Target, a flavoprotein domain-containing protein from the Terrabacteria group (possibly a single domain): MGGERVAELEGRRALIYVGGSIAAVKAGEVITLLRRRGAETRVAMTASATRFITPLSLQSLSGHPVVSDLFHEAGGRRPGGRGATSAEGGEAAHGMEHLTLSAWAELQLAVAASANLIARLALGLADDAVTATALACRAPLVIAAAMETAMWEHPATQGHVETLRGRGVTFVGPVAGRLASGQEGIGRMAEPAEIVEVVAGLLQAAAEPPPAIADLPSGLLGYSDAGGA

Starting minibinder, 87 residues: DEDEDEEELIIFLEQMKLAALILGFSEEEIEEIKREAERIFEENDGEFDEESMREVFDFVRRILRRNGGSAEDRRFLAKEEDAFLRR

The two are predicted to dock like this:
């Protein structure tokens, strides 16, 4: 209804990680809101996230294939809801997708980030598609956490959060409310609209090119890849 | 067990809402799907199993047919059903 359908994020590139909590069901709304503002979105999922939302739905909403944790199973027959022998997936399934996503992204957003995902990001693990992509990506990271109150308040989780904040990671929420357990308390994921406002703000702030790189004459670049630029 | 079936219904309904959005269903049609899933849940004494899910997918296919859905829409829905039930 009538809201500004201004494409203020036109052409901006947001990489979405979907974590394994019931809040993952809201990832489609986050993608929809970002795309309505003109952003391009690409998605990587943890294996556990597929218990809550199908990769096919996220592919349809984002307009791009979803990267799941299949790098270690590129040639395997793991039952994961994706055919291991697909012709389209051959080269894409060989472990290069996370590097492509890492280079593509202007911003990273983890939706439904569990305590486990937060810990793995803080420790710099790279044991699935999401963490491998995040470790290789230099773009700003936003985390929308979702977990039980006791997990959020646990000193270990808070230590990991502080580590990530020290690296410049932005947290949105979690907020107080009714949790999946029925318990009331802090740990509920922030609303999709709130998450998207934070992401939009960061994408708009990052629109300015780096001064030194942007000013180099093309003929004076001292480095190029082997393919010529 | 009964909490697991109720959680499964919630997850299923969110997935169906996304699928319906992708298929271009109206808010009223999304509400029809929700009511049908809840009816099946109640008729099964609070159980929501694979047969229940297939019944709801059949209901969604009837809505899609009523709307004149394309062959691509029908393929999407069949793939969603297969993917969701194998998870």
């Amino acid at each position: 209804m009538g809201g500004e359908r201004v494409a203020e994020l036109e052409g901006r590139r947001a990489l979405i990680y979907v974590g394994g909590s019931i809040a993952a069901v809201k990832a489609g709304e986050v993608i929809t809101l970002l795309r309505r503002r003109g952003a391009e979105t690409r998605v990587a999922m943890t294996a556990s996230a597929t218990r809550f939302i199908t990769p096919l739905s996220l592919q349809s909403l984002s307009g791009h294939p979803v990267v799941s944790d299949l790098f270690h199973e590129a040639g395997g027959r793991r039952p994961g809801g994706r055919g291991a022998t697909s012709a389209e997936g051959g080269e894409a399934a060989h472990g290069m997708e996370h590097l492509t996503l890492s280079a593509w992204a202007e911003l990273q957003l983890a939706v439904a980030a569990s305590a486990n995902l937060i810990a793995r990001l803080a420790l710099g693990l790279a044991d699935d598609a999401v963490t491998a992509t995040a470790l290789a990506c230099r773009a700003p990271l936003v985390i929308a956490a979702a977990m039980e109150t006791a997990m959020w308040e646990h000193p270990a989780t808070q230590g990991h959060v502080e580590t990530l904040r020290g690296r410049g990671v932005t947290f949105v929420g979690p907020v107080a409310g009714r949790l999946a357990s029925g318990q009331e308390g802090i740990g509920r994921m922030a609303e999709p609209a709130e998450i998207v406002e934070v992401v939009a703000g960061l994408l708009q702030a990052a629109a300015e090119p780096p001064p030194a790189i942007a000013d180099l004459p093309s003929g004076l670049l001292g480095y190029s890849d082997a393919g010529g630029a | 067990d009964e909490d697991e079936d109720e959680e499964e219904l919630i997850i299923f309904l969110e997935q169906m809402k996304l699928a319906a959005l992708i298929l271009g269903f109206s808010e009223e049609e999304i509400e029809e799907i929700k009511r049908e899933a809840e009816r099946i849940f109640e008729e099964n004494d609070g159980e929501f199993d694979e047969e229940s899910m297939r019944e709801v997918f059949d209901f969604v296919r009837r809505i899609l047919r009523r709307n004149g859905g394309s062959a691509e829409d029908r393929r999407f829905l069949a793939k969603e059903e297969d993917a969701f039930l194998r998870r």

The target site centres on Arg51 to Leu61, with Ile22 and Val25 nearby, and faces binder helices 1 and 4. All structures and binding effects here are computed, not measured. Swaps always change binder residues, and each mutant is compared with the parent sequence, the best design so far.

## Mutant 1

Problem: Binder Ile22, in helix 1, rests against target Ser57, Ser60 and Leu61. What affinity change is expected from Ile22Val?

Solution: A large predicted decrease, with no reliable binding pose. Valine is one carbon smaller and may fill this spot too loosely in this parent.

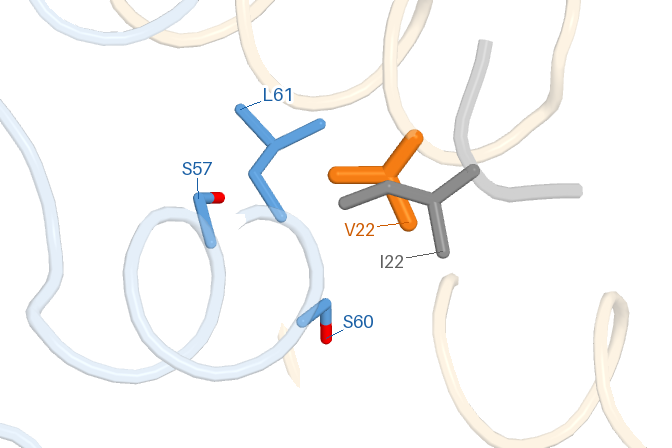
Ile22Val beside target Ser57, Ser60 and Leu61, with the old side chain gray, the new one orange and target residues blue. Each close-up shows one of several predicted models, with close polar atoms joined by dashes; the text counts only contacts that most of the models share.

## Mutant 2

Problem: Binder Ile11, in helix 1, touches target Ile22 and Phe52; Arg86, in helix 4, has no lasting contact. Imagine Ile11Thr with Arg86Tyr. How does affinity compare?

Solution: It is predicted to be far lower, and the placement becomes uncertain. Threonine's hydroxyl may suit that greasy patch poorly, though neither swap is tested alone.

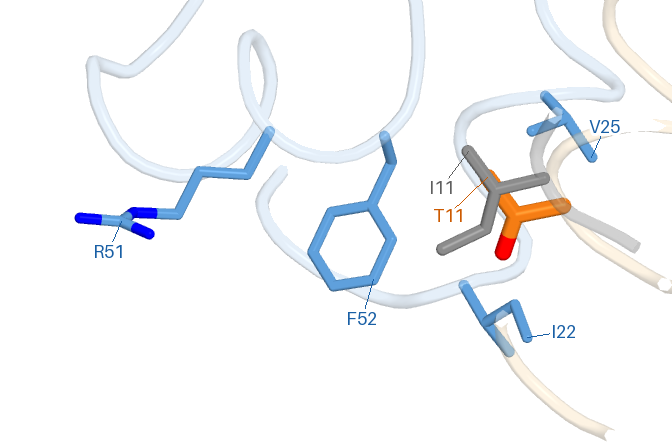
Ile11Thr with target Ile22, Val25, Arg51 and Phe52.

## Mutant 3

Problem: Binder Glu14 touches target Val25. Glu80, in helix 4, hydrogen-bonds to target Thr54 and Ser57 and leans on Leu56. Do Glu14Ala and Glu80Asp sacrifice binding strength?

Solution: Yes, heavily, in the prediction, and no trustworthy pose emerges. Aspartate keeps the charge but may fall short of the hydrogen-bond partners; the alanine's share is unknown.

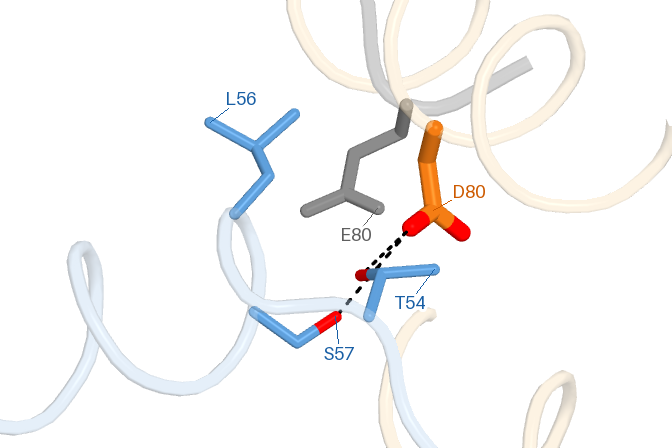
Glu80Asp with target Thr54, Leu56 and Ser57.

## Mutant 4

Problem: Binder Ser52, in helix 3, makes no regular target contact; Phe84, in helix 4, touches target Thr54. Is binding increased, decreased or unchanged by Ser52Asp with Phe84Trp?

Solution: Increased, as modelled, and both swaps carry forward. Trp84 reaches target Phe52 as well as Thr54, while Asp52 stays uninvolved. The larger ring is a plausible, unproven cause.

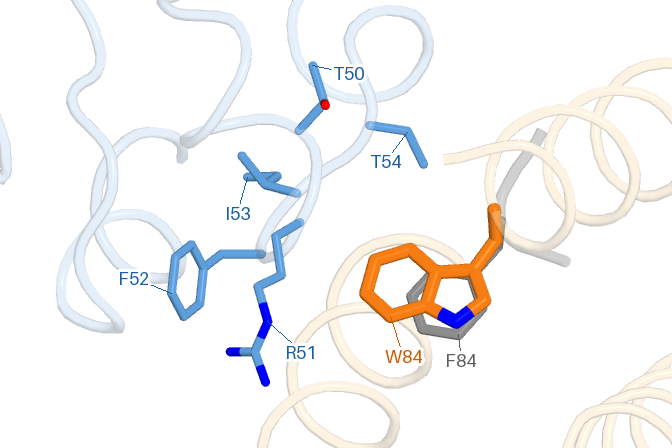
Phe84Trp with target Thr50 through Thr54.

## Mutant 5

Problem: Binder Gln15, in helix 1, lies against target Thr54 and hydrogen-bonds to its backbone and to Ser57. Any binding penalty from Gln15His?

Solution: Yes, a large predicted one. His15 still touches Thr54 but loses both hydrogen bonds, probably because its ring cannot match the geometry of glutamine's flexible amide.

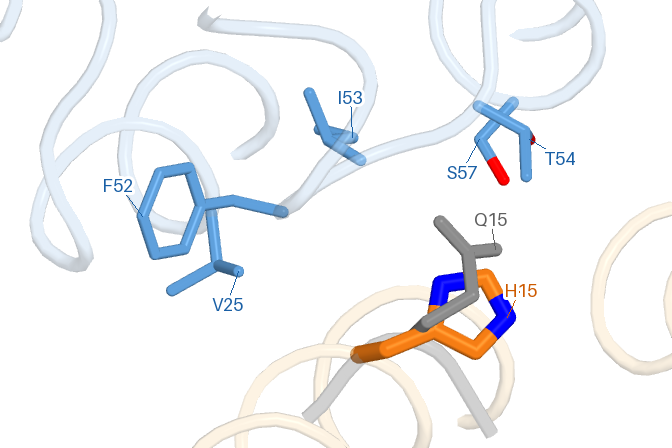
Gln15His with target Val25, Phe52, Ile53, Thr54 and Ser57.

## Mutant 6

Problem: Binder Ile11 meets target Ile22 and Phe52, and Gln15 bonds to target Thr54 and Ser57. Do Ile11Val and Gln15Tyr make binding better?

Solution: No, predicted binding is far worse, without a dependable pose. Tyrosine probably breaks the same bonds as histidine, and valine may loosen the packing.

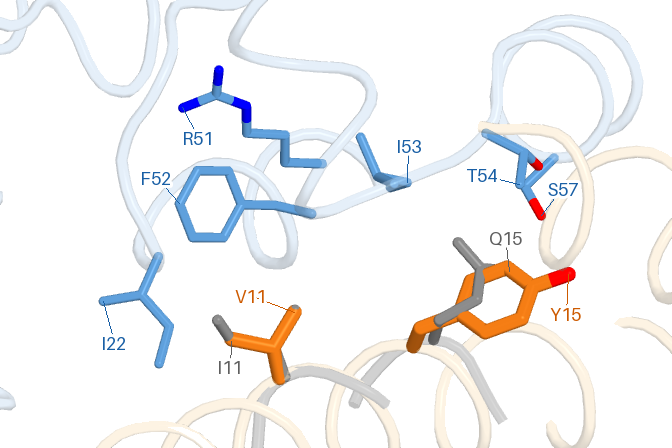
Ile11Val and Gln15Tyr with target Ile22, Arg51 through Thr54, and Ser57.

## Mutant 7

Problem: Binder Glu80 hydrogen-bonds to target Thr54 and Ser57 and presses against Thr54 and Leu56. What affinity change is expected from Glu80Lys?

Solution: A steep predicted decrease, with no settled placement. Lysine's ammonium group cannot accept hydrogen bonds, which is likely what these target hydroxyls need.

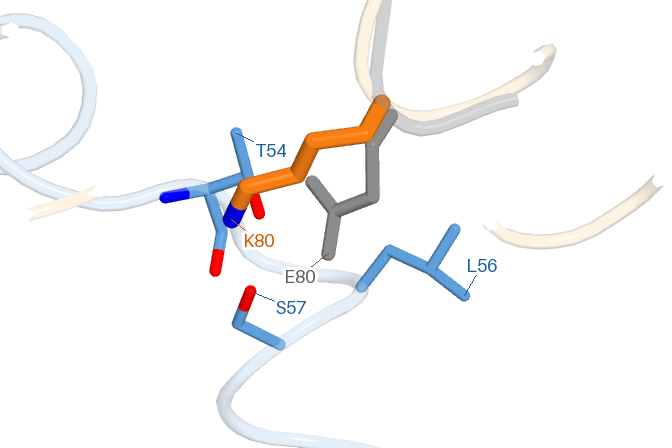
Glu80Lys, laid onto the parent's pose, with target Thr54, Leu56 and Ser57.

## Mutant 8

Problem: Binder Glu80 bonds to target Thr54 and Ser57, Trp84 covers target Phe52 and Thr54, and Arg86 has no stable partner. Imagine Glu80Ile, Trp84Phe and Arg86Ser together. How does affinity compare?

Solution: Computed affinity is much lower, and the pose is unresolved. Isoleucine cannot replace the carboxylate's bonds and phenylalanine offers less surface; either could contribute.

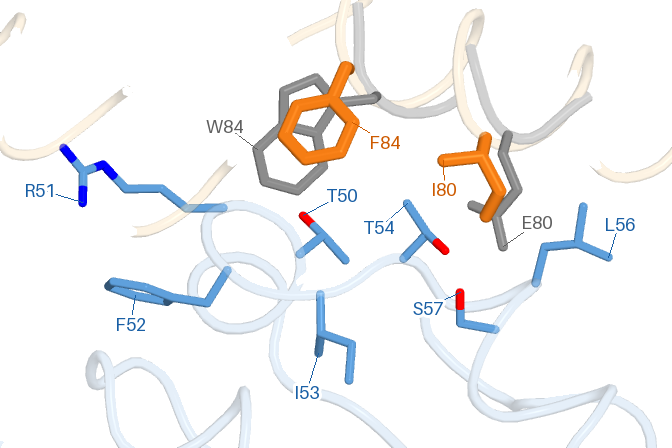
Glu80Ile and Trp84Phe, laid onto the parent's pose, with target Thr50 through Thr54, Leu56 and Ser57.

## Mutant 9

Problem: Binder Gln15 and Glu80 both hydrogen-bond to target Thr54 and Ser57. Do Gln15Ser and Glu80Ser sacrifice binding strength?

Solution: Yes, the predicted loss is large, and no convincing pose remains. Serine is polar but probably too short to bridge these gaps.

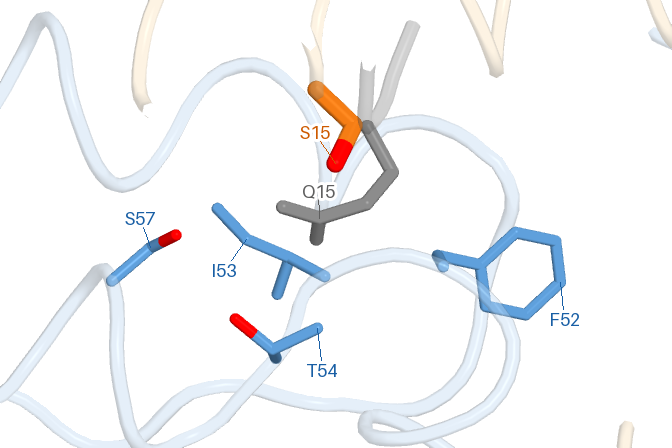
Gln15Ser with target Phe52, Ile53, Thr54 and Ser57.

## Mutant 10

Problem: Binder Glu14, in helix 1, lies against target Val25. Does Glu14Gly leave binding increased, decreased or unchanged?

Solution: Increased, by prediction, so it joins the parent sequence. Gly14 only grazes Val25; binder Glu80 gains packing against target Ser57, and binder Arg87 leaves target Arg51. Removing a charge beside nonpolar valine may help. In hindsight, Glu80Asp looks the likelier culprit in mutant 3.

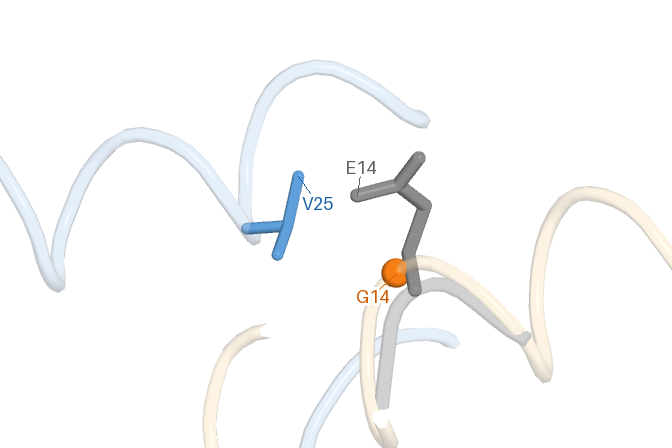
Glu14Gly with target Val25.

## Mutant 11

Problem: Binder Glu6 (helix 1) and Asp58 (helix 3) lack lasting contacts, and Ala83 (helix 4) just brushes target Thr54. Any binding penalty from Glu6Ala, Asp58Ala and Ala83Gln?

Solution: None; the prediction is a gain, and all three carry forward. Gln83 sits against target Thr54 and Leu56 and hydrogen-bonds to Leu56's backbone. Binder Glu80 loses its packing and backbone bond with target Ser57 but keeps the side-chain bond. Glutamine's reach may explain the gain, although the alanines, still without contacts, could also matter.

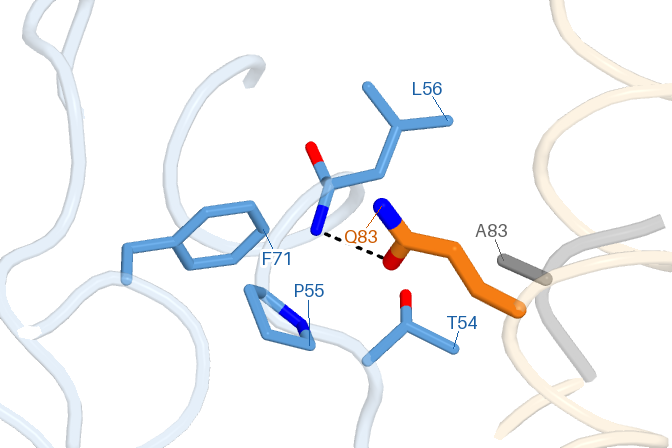
Ala83Gln with target Thr54, Pro55, Leu56 and Phe71.

## Mutant 12

Problem: Binder Ile22 still touches target Ser57, Ser60 and Leu61. Does Ile22Val make this parent bind better?

Solution: No, predicted binding stays about the same, and the parent stands. Val22 keeps all three partners. Binder Leu18 and Phe76 gain target Leu58 and Ser57 respectively, while Trp84 loses target Arg51. Unlike in mutant 1, the interface may now have enough support elsewhere to tolerate valine.

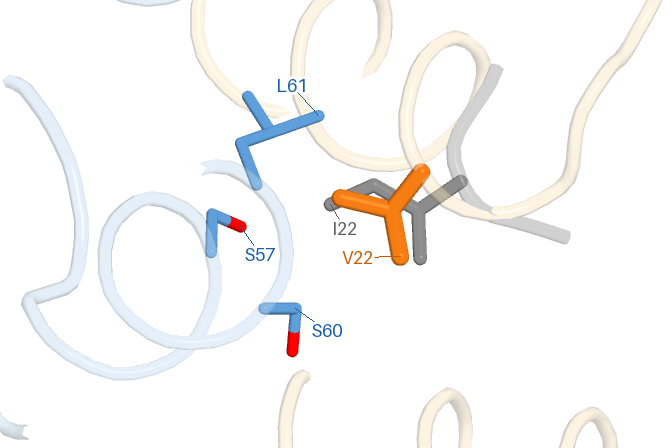
Ile22Val with target Ser57, Ser60 and Leu61.

## Mutant 13

Problem: Binder Asp82 and Arg86, in helix 4, have no persistent target contacts. What affinity change is expected from Asp82Glu with Arg86Ser?

Solution: None to speak of in the prediction, so neither is kept. The new side chains do not engage the target either, which probably explains it.

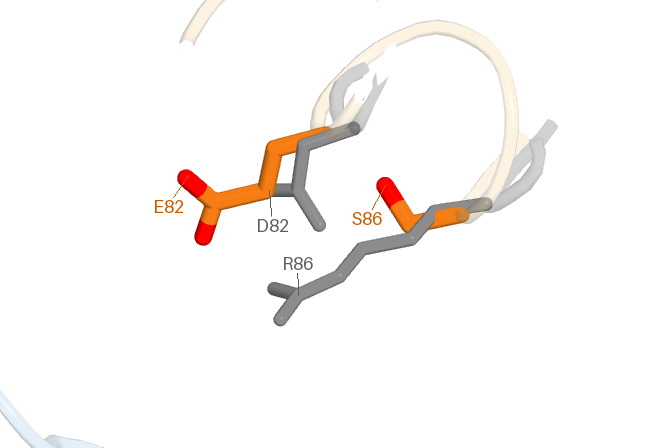
Asp82Glu and Arg86Ser, with no target residue close enough to draw.

## Mutant 14

Problem: Imagine Ile22Ser, replacing the binder side chain that meets target Ser57, Ser60 and Leu61. How does affinity compare?

Solution: It is predicted to be far lower. Ser22 hydrogen-bonds to target Ser60 but gives up the packing, and binder Trp84 loses target Arg51. Even with added bonds from binder Gln15 and Glu80, polar contacts apparently cannot replace the nonpolar fit.

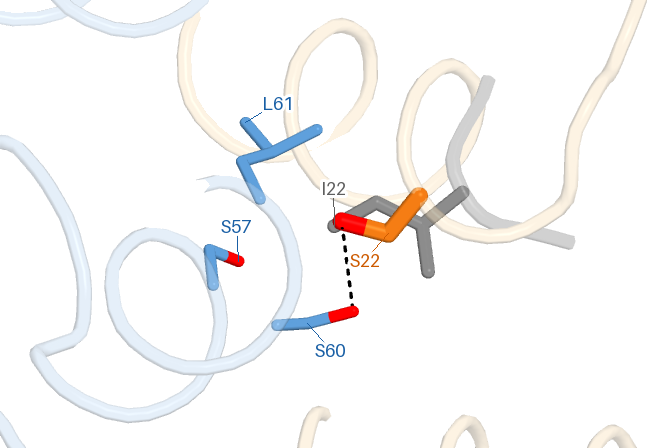
Ile22Ser with target Ser57, Ser60 and Leu61.

## Mutant 15

Problem: Binder Ile22 contacts target Ser57, Ser60 and Leu61, while Leu23 and Asp82 have no regular partners. Do Ile22Val, Leu23Phe and Asp82Glu sacrifice binding strength?

Solution: Yes, predicted strength falls. Val22 keeps its partners, and Phe23 and Glu82 find none. Binder Leu18 and Leu21 add contacts, while Trp84 loses target Arg51. The other two swaps were tolerated separately, so suspicion falls on Leu23Phe or the combination; the contacts give no clear reason.

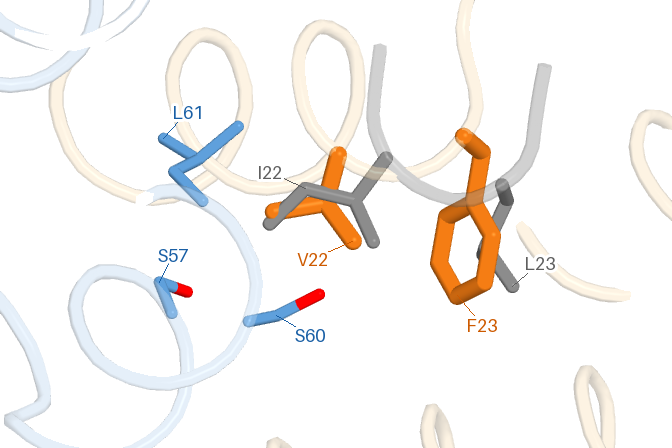
Ile22Val and Leu23Phe with target Ser57, Ser60 and Leu61.

## Mutant 16

Problem: Binder Ile22 nestles against target Ser57, Ser60 and Leu61. Is binding increased, decreased or unchanged by Ile22Met?

Solution: Greatly decreased, as computed. The binder takes a different pose, with Met22 touching target Leu179 and making a backbone hydrogen bond to Arg178. The original spot seems to prefer a compact, branched side chain to a long, flexible one.

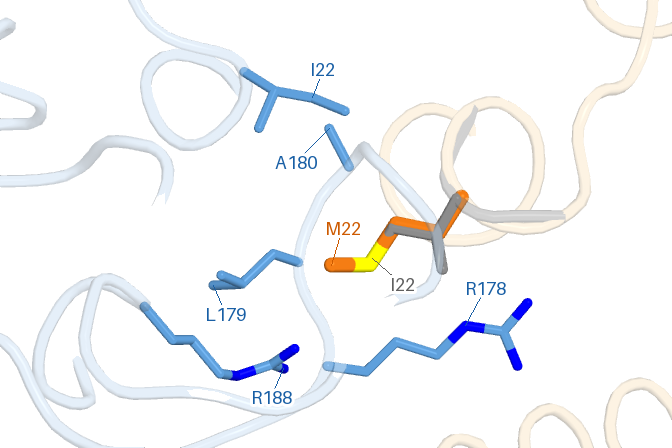
Ile22Met, with the old binder laid onto the new pose, and target Ile22, Arg178, Leu179, Ala180 and Arg188.

## Mutant 17

Problem: Binder Ile11 touches target Ile22, Arg51 and Phe52; Leu18 touches target Ile53 and Leu61; Glu80 bonds to target Thr54 and Ser57. Any binding penalty from Ile11Val, Leu18Gln and Glu80Pro?

Solution: Yes, a severe predicted one, with no credible pose. Valine trims the packing, glutamine brings polarity to a greasy patch, and proline removes the carboxylate and may distort helix 4. Their shares cannot be separated.

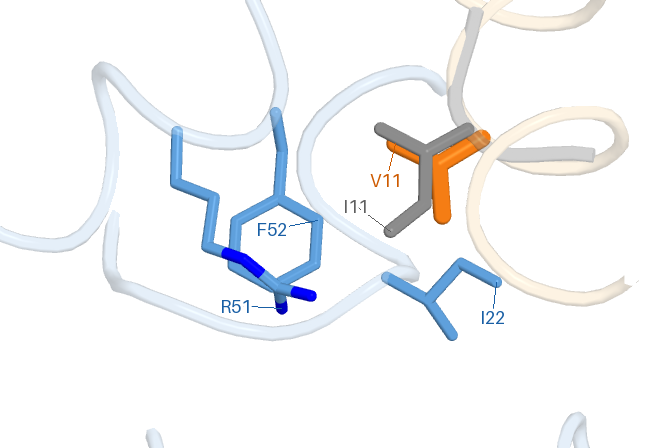
Ile11Val, laid onto the parent's pose, with target Ile22, Arg51 and Phe52.

## What the target wants

The best design is mutant 11, carrying Glu6Ala, Glu14Gly, Ser52Asp, Asp58Ala, Ala83Gln and Phe84Trp. It is predicted to bind far better than the start, with a confidently modelled interface.

Final sequence: DEDEDAEELIIFLGQMKLAALILGFSEEEIEEIKREAERIFEENDGEFDEEDMREVFAFVRRILRRNGGSAEDRRFLAKEEDQWLRR

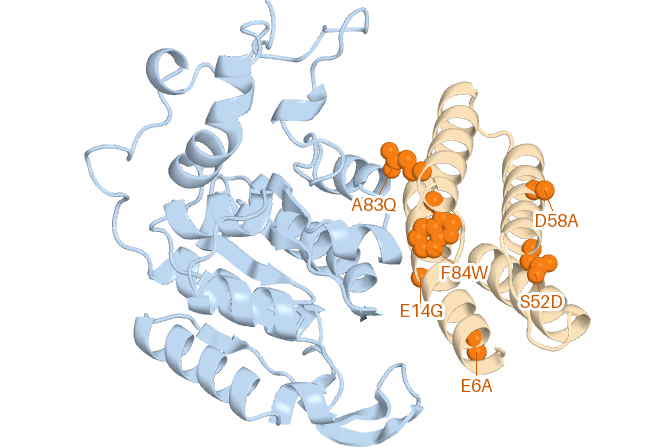
The final complex, with the target pale blue, the binder pale orange and side chains that differ from the start as orange spheres.

The predictions favor a polar centre: binder Gln15 and Glu80 hydrogen-bonding to target Thr54 and Ser57, with Gln83 reaching the backbone of target Leu56. Around it they favor nonpolar packing, with binder Ile11 on target Ile22 and Phe52, Leu18 on Ile53 and Leu61, Phe76 on Leu56, and Trp84 on Arg51, Phe52 and Thr54. Binder position 22 suits isoleucine, or valine in the improved background, and position 14 does better with glycine than glutamate.

They argue against serine or methionine at binder position 22 and against replacing Gln15 or Glu80. Smaller or more polar residues at 11 and 18 also look risky, though these appear only alongside other swaps.